Biochemist: The target is a YdhG-like domain-containing protein from Actinomycetota.

Target sequence: MPDDGTGQSNQDWRDARKEAAANHARELERRRQAESAQARAMIAEFVAEASRRGIAPVPLHARSYDGRLRFRTPLQGWYLRRNESVAVGTDGEFYVLSVPRRLTSLVTGARPEPDDPPLILGKGARDGESIDLVDALRIALGDQPRR

Starting binder sequence: SSRIREIVELIRPNRRELSAGEARELIALLREVESRLEARGEGESPDGRLLRAVIAELEAEERAKRRAEAQ

Computed backbone of the complex, before any changes:
């Protein structure tokens, strides 16, 4: 039998499972951070290149989570998708342009927070379409997309 | 391009997405903006007239939505 004391042996087993879950969570976090770092480097290169080429930024708008209301923001930048769901700001940050549905935002505007950029845009999205970040940035620069 | 014009340009295409209750709330917010313009002597300015026009449009939308909700 595995226990000499039922409560203590069960507690040791539960502690081991908690530690394994914590280690897995830490590994997932490291992978997420590495992906974001790579994406940030690509975005930094994009901003420098867009500035050098004189590709003018545009005012960025946000939409409510249900997609029905559109809000002004203080941001300027470049949309990365035709549906205008994500953008790079002139501040070099990545933005998901989806915000809570608030009527005051129709008057005062919305202030989206910067988000960690992924290497694939739209992964897991409702419409199922995704695009590599590198391709979206090339399109925003006016370059031809990869085949 | 004034802050009022930008507000109105965003509200007009969105107004049909509002419930009666949401329209009432937005009207209340815009009347506060209107009151501030009037305090500055700008109630009859182009911005003041534009703001009153969009408030009237929202009032019409509110009435239509209230009628539909009663059915």
């Amino acid at each position: 039998m595995p226990d000499d004391g039922t409560g203590q042996s069960n507690q040791d087993w539960r502690d081991a499972r908690k530690e394994a879950a914590a280690n897995h969570a830490r590994e997932l976090e490291r992978r997420r951070q590495a992906e974001s770092a790579q994406a940030r480097a690509m975005i930094a290169e994009f901003v420098a290149e867009a500035s050098r080429r004189g590709i003018a930024p545009v005012p960025l708008h946000a939409r409510s989570y249900d997609g029905r209301l559109r809000f002004r923001t203080p941001l300027q930048g470049w949309y990365l998708r035709r549906n205008e769901s994500v953008a790079v700001g002139t501040d070099g940050e990545f933005y998901v342009l989806s915000v809570p549905r608030r009527l005051t935002s129709l008057v005062t505007g919305a202030r989206p927070e910067p988000d960690d950029p992924p290497l694939i845009l739209g992964k897991g999205a409702r419409d199922g379409e995704s695009i590599d970040l590198v391709d979206a940035l090339r399109i925003a620069l006016g370059d031809q997309p990869r085949r | 391009s004034s802050r009022i014009r930008e507000i109105v340009e965003l509200i007009r295409p969105n107004r049909r997405e509002l419930s009666a209750g949401e329209a009432r709330e937005l009207i209340a917010l815009l009347r506060e903006v209107e009151s501030r313009l009037e305090a500055r002597g700008e109630g009859e300015s182009p911005d003041g007239r534009l703001l009153r026009a969009v408030i009237a449009e929202l009032e019409a939308e509110e009435r239509a939505k209230r009628r539909a909700e009663a059915q």

Structural biologist: All structures and binding outcomes here are computed predictions, not measurements.

Biochemist: What does N14E do in the binder's first helix?

Structural biologist: It is predicted to impair binding. N14 rests against target L69 and hydrogen-bonds to the backbone of target R70, whereas the glutamate variant cannot be placed reliably. Glutamate lacks the amide's hydrogen-bond donor, which may be what that backbone needs.

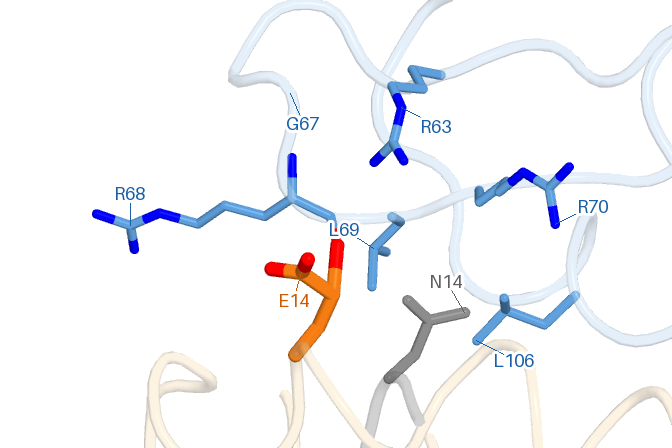
N14E near target L69 and R70, with the old side chain gray, the new one orange and target residues blue. Only one of the repeated predictions is pictured each time, with dashes for its possible hydrogen bonds; the discussion ignores those that don't recur across predictions.

Biochemist: And I11Y, in the same helix?

Structural biologist: Predicted binding is essentially unchanged. Isoleucine only grazes target L106, and tyrosine finds no stable partner, although binder L29 picks up target L103. The starting design remains the running best.

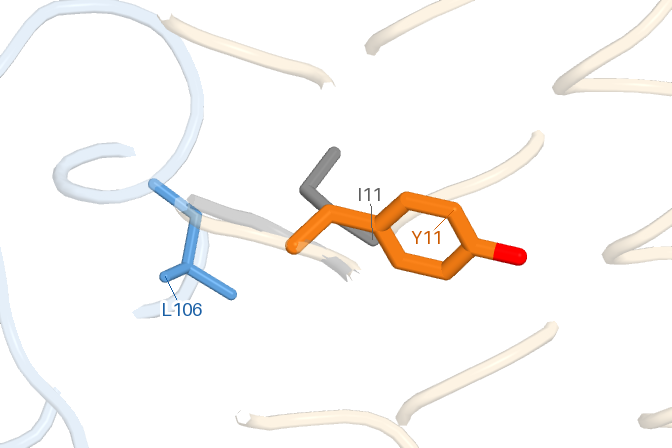
I11Y beside target L106.

Biochemist: How about L26F, in the second helix?

Structural biologist: The modelled interface deteriorates. Leucine lightly brushes target L103, L106 and V107, and with phenylalanine the binding arrangement becomes uncertain. A rigid ring may fit poorly beside this hydrophobic patch.

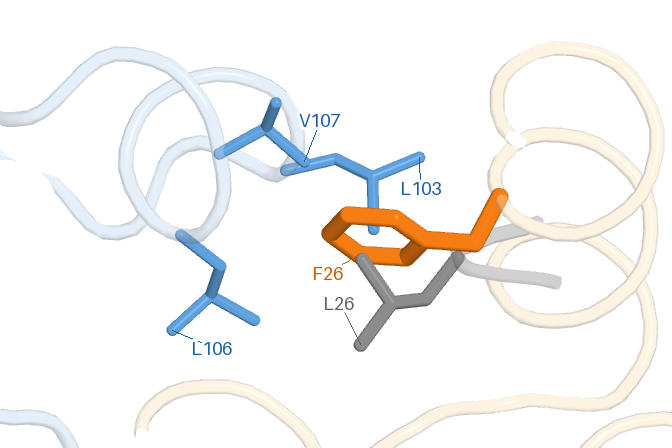
L26F with target L103, L106 and V107.

Biochemist: What comes of R3Q, near the binder's N-terminus?

Structural biologist: It is inferior by the score. R3 sits close to another positive charge, target R72, so a neutral residue might seem helpful. Yet the variant has no dependable placement, and the contacts don't explain why.

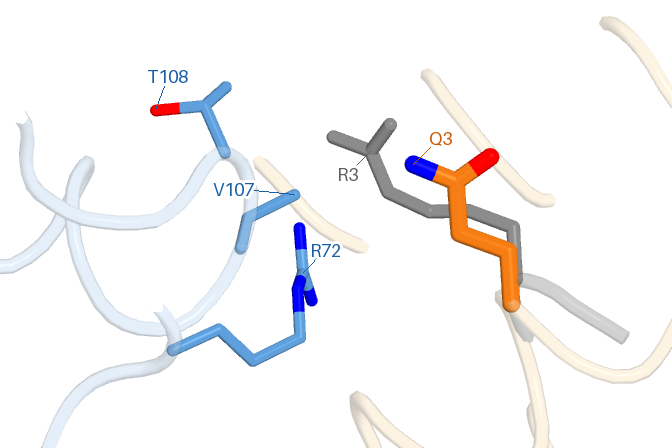
R3Q near target R72, V107 and T108.

Biochemist: And E17N, further along the first helix?

Structural biologist: That variant is predicted to bind worse. E17 lies against target R68 and L69, forms a salt bridge with R68 and makes a backbone hydrogen bond to target R101. No convincing complex emerges with asparagine, plausibly because it lacks both charge and reach.

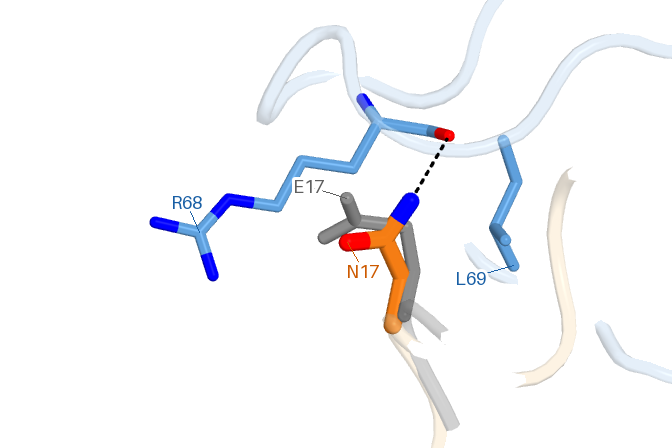
E17N beside target R68 and L69.

Biochemist: What does R3I do?

Structural biologist: It comes out about level with the running best. Isoleucine removes the like charge near target R72 but only skims that residue, apparently adding little. The edit isn't kept.

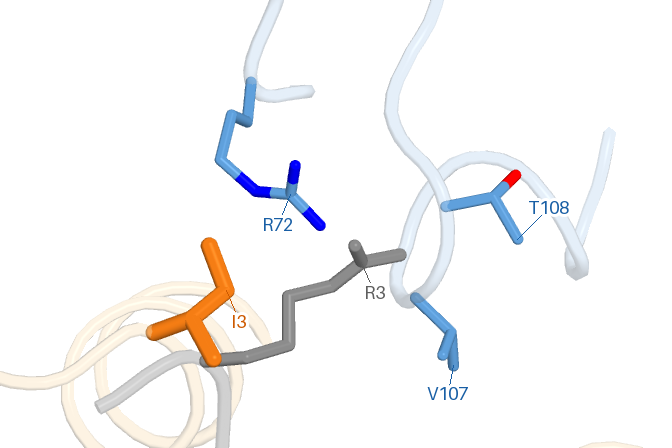
R3I with target R72, V107 and T108.

Biochemist: How does L29H fare in the second helix?

Structural biologist: By the model, it is less likely to bind. Leucine leans on target T104, while histidine leaves the binder's position unresolved. A polar ring may be a poor substitute for aliphatic packing here.

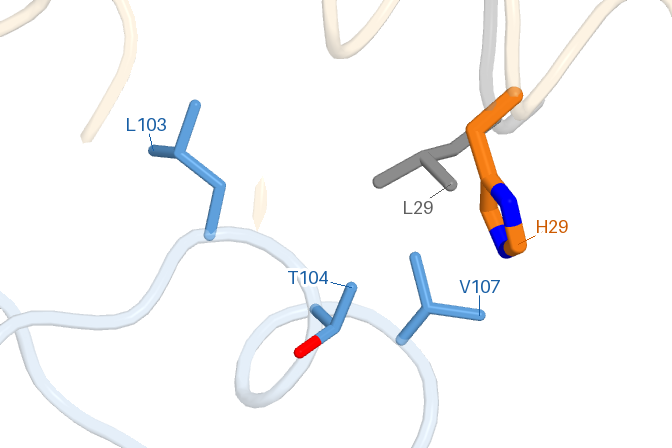
L29H near target L103, T104 and V107.

Biochemist: What about I7W, in the first helix?

Structural biologist: Predicted binding worsens. Isoleucine makes a hydrophobic contact with target V107, and the tryptophan variant has no trustworthy fit. The large indole is probably hard to accommodate.

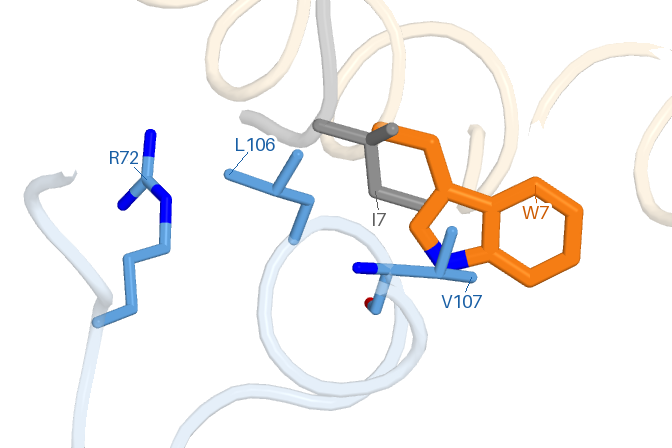
I7W with target R72, L106 and V107.

Biochemist: And E25Y, in the second helix?

Structural biologist: By the score, it is inferior. E25 lies against target L103, presumably through its methylene groups. Tyrosine might seem a reasonable neighbour for leucine, but the complex becomes uncertain, for no reason evident from the contacts.

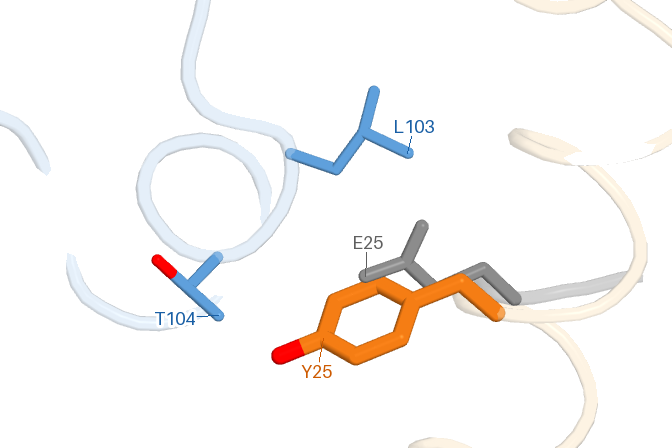
E25Y beside target L103 and T104.

Biochemist: What happens with the charge reversal R3D?

Structural biologist: The modelled interface is neither better nor worse. Aspartate could in principle attract target R72, which arginine would repel, but it makes no lasting contact. The running best is still the starting design.

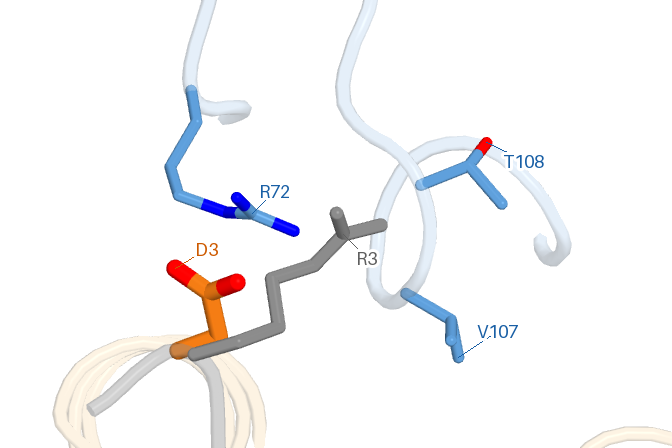
R3D near target R72, V107 and T108.

Biochemist: What about L29M?

Structural biologist: This edit is predicted to improve binding. Where leucine meets target T104, methionine reaches both T104 and L103. Its flexible, nonpolar chain may follow that helix surface better than either leucine or histidine. L29M enters the running best.

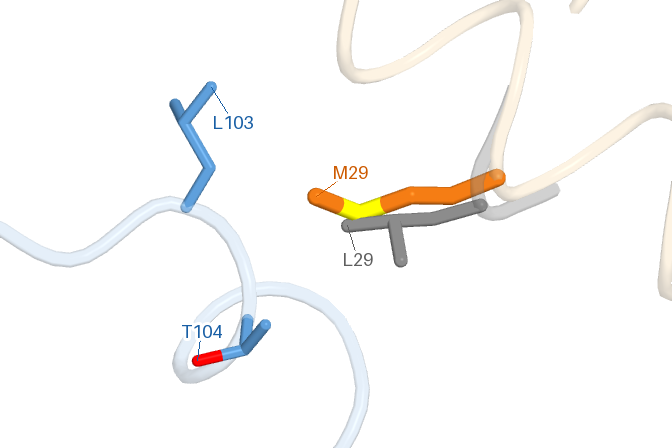
L29M beside target L103 and T104.

Biochemist: On that background, what does E17M do?

Structural biologist: The design becomes less likely to bind, by the model. Methionine cannot reproduce glutamate's salt bridge to target R68, and the binder has no clear placement. Since short and long neutral replacements both lose ground, the charge probably matters.

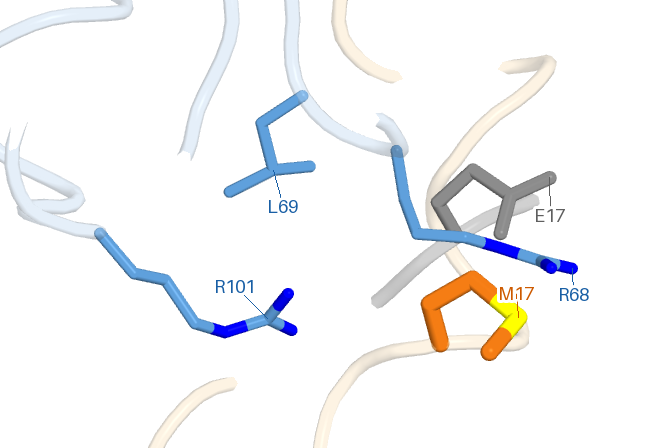
E17M with target R68, L69 and R101.

Biochemist: And I7Y?

Structural biologist: It is predicted to bind worse than the running best. Tyrosine touches target V107 just as isoleucine does, so the contacts alone don't account for the loss. Together with tryptophan, it suggests that large aromatics suit this position poorly.

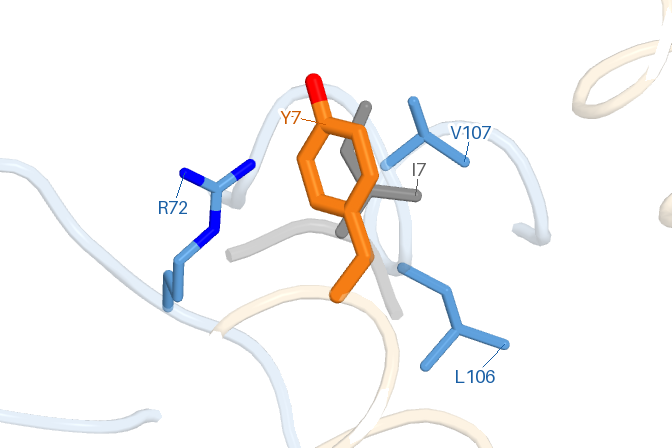
I7Y near target R72, L106 and V107.

Biochemist: How does N14R turn out?

Structural biologist: The modelled interface deteriorates sharply. In the running best, N14 nestles against target L69 and L106 and hydrogen-bonds to the target's R70 backbone. Arginine yields no reliable complex. Longer replacements of either charge do worse, which points to a need for a compact, neutral amide.

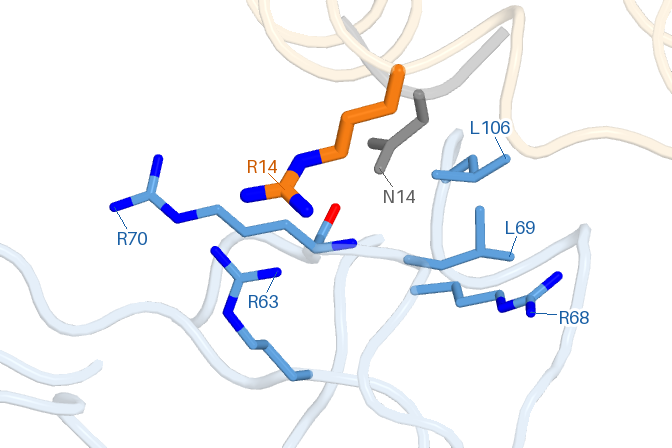
N14R laid onto the earlier design's pose, near target L69, R70 and L106.

Biochemist: What does P13E do in the first helix?

Structural biologist: It is predicted to bind far better. Proline has no consistent target contact, while glutamate lies along target R70 and forms a salt bridge with it. Elsewhere, binder E6, L10 and L26 gain packing against target R72, H61 and L106, respectively. Removing proline may also regularize the helix, though this step cannot separate that effect from the new charge pair. P13E joins L29M in the running best.

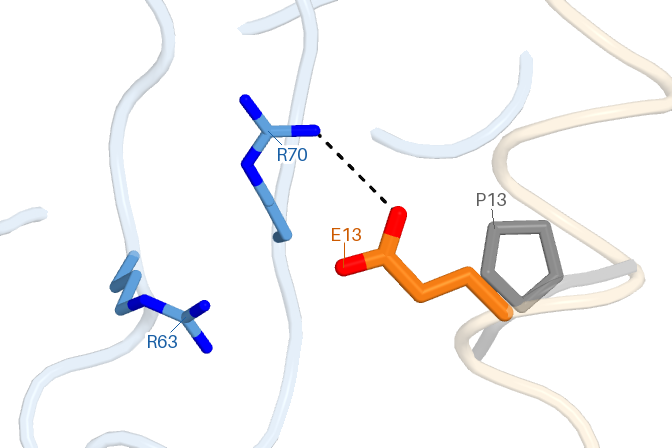
P13E with target R63 and R70.

Biochemist: And I7M?

Structural biologist: It is superior by the score and is carried forward. Methionine keeps isoleucine's contact with target V107, while binder E13 loses its packing against target R70 but retains the salt bridge. Those contacts don't explain the gain, though a flexible, unbranched chain may settle against V107 more easily than isoleucine or an aromatic ring.

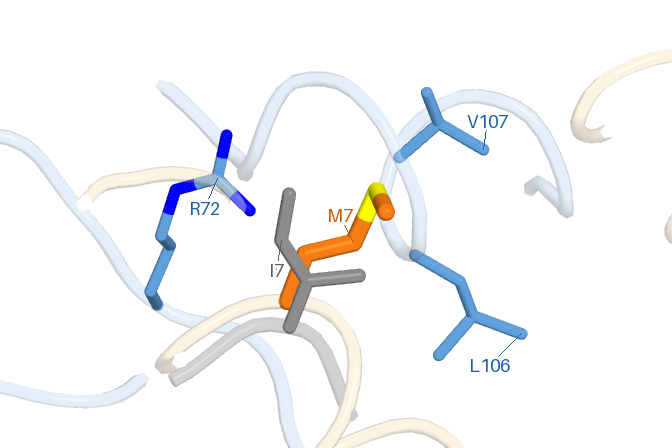
I7M near target R72, L106 and V107.

Biochemist: Which design is best overall?

Structural biologist: The one combining I7M, P13E and L29M. It is predicted to bind far better than the start, and its interface is modelled with confidence.

Its sequence: SSRIREMVELIRENRRELSAGEARELIAMLREVESRLEARGEGESPDGRLLRAVIAELEAEERAKRRAEAQ

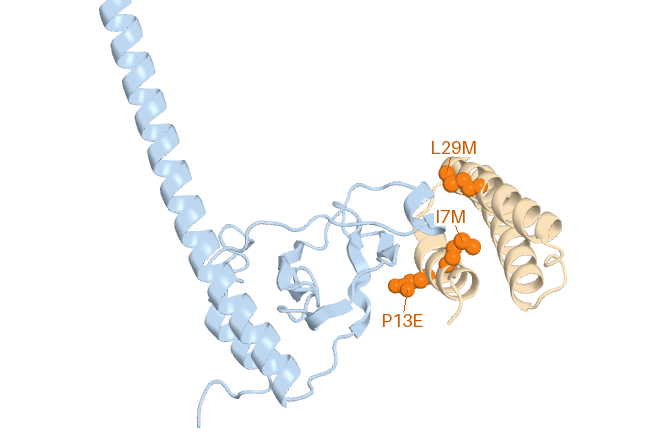
The whole final complex, with the target pale blue, the binder pale orange and the side chains changed by I7M, P13E and L29M as orange spheres.

Biochemist: So what does this target want from a binder?

Structural biologist: The predictions favor acidic partners for the arginines in its loops: binder E13 for target R70, E17 for R68 and E22 for R101. They also favor keeping binder N14, which fits against target L69 and L106 and bonds to the R70 backbone.

The target's helical patch appears to prefer flexible, nonaromatic packing. Binder M7 meets V107, M29 spans L103, T104 and V107, L26 meets L106, and E25 rests on L103. Binder L10 extends the interface across target H61, F71 and R72, while binder E6 and L18 touch target R72 and L69. These three, like E22, are never varied, so their importance is inferred from contacts alone.

The predictions argue against large aromatics at binder positions 7, 25 and 26, histidine at 29, proline at 13, longer charged residues at 14 and loss of the negative charge at 17. None of the replacements at positions 3 and 11 offers a predicted gain.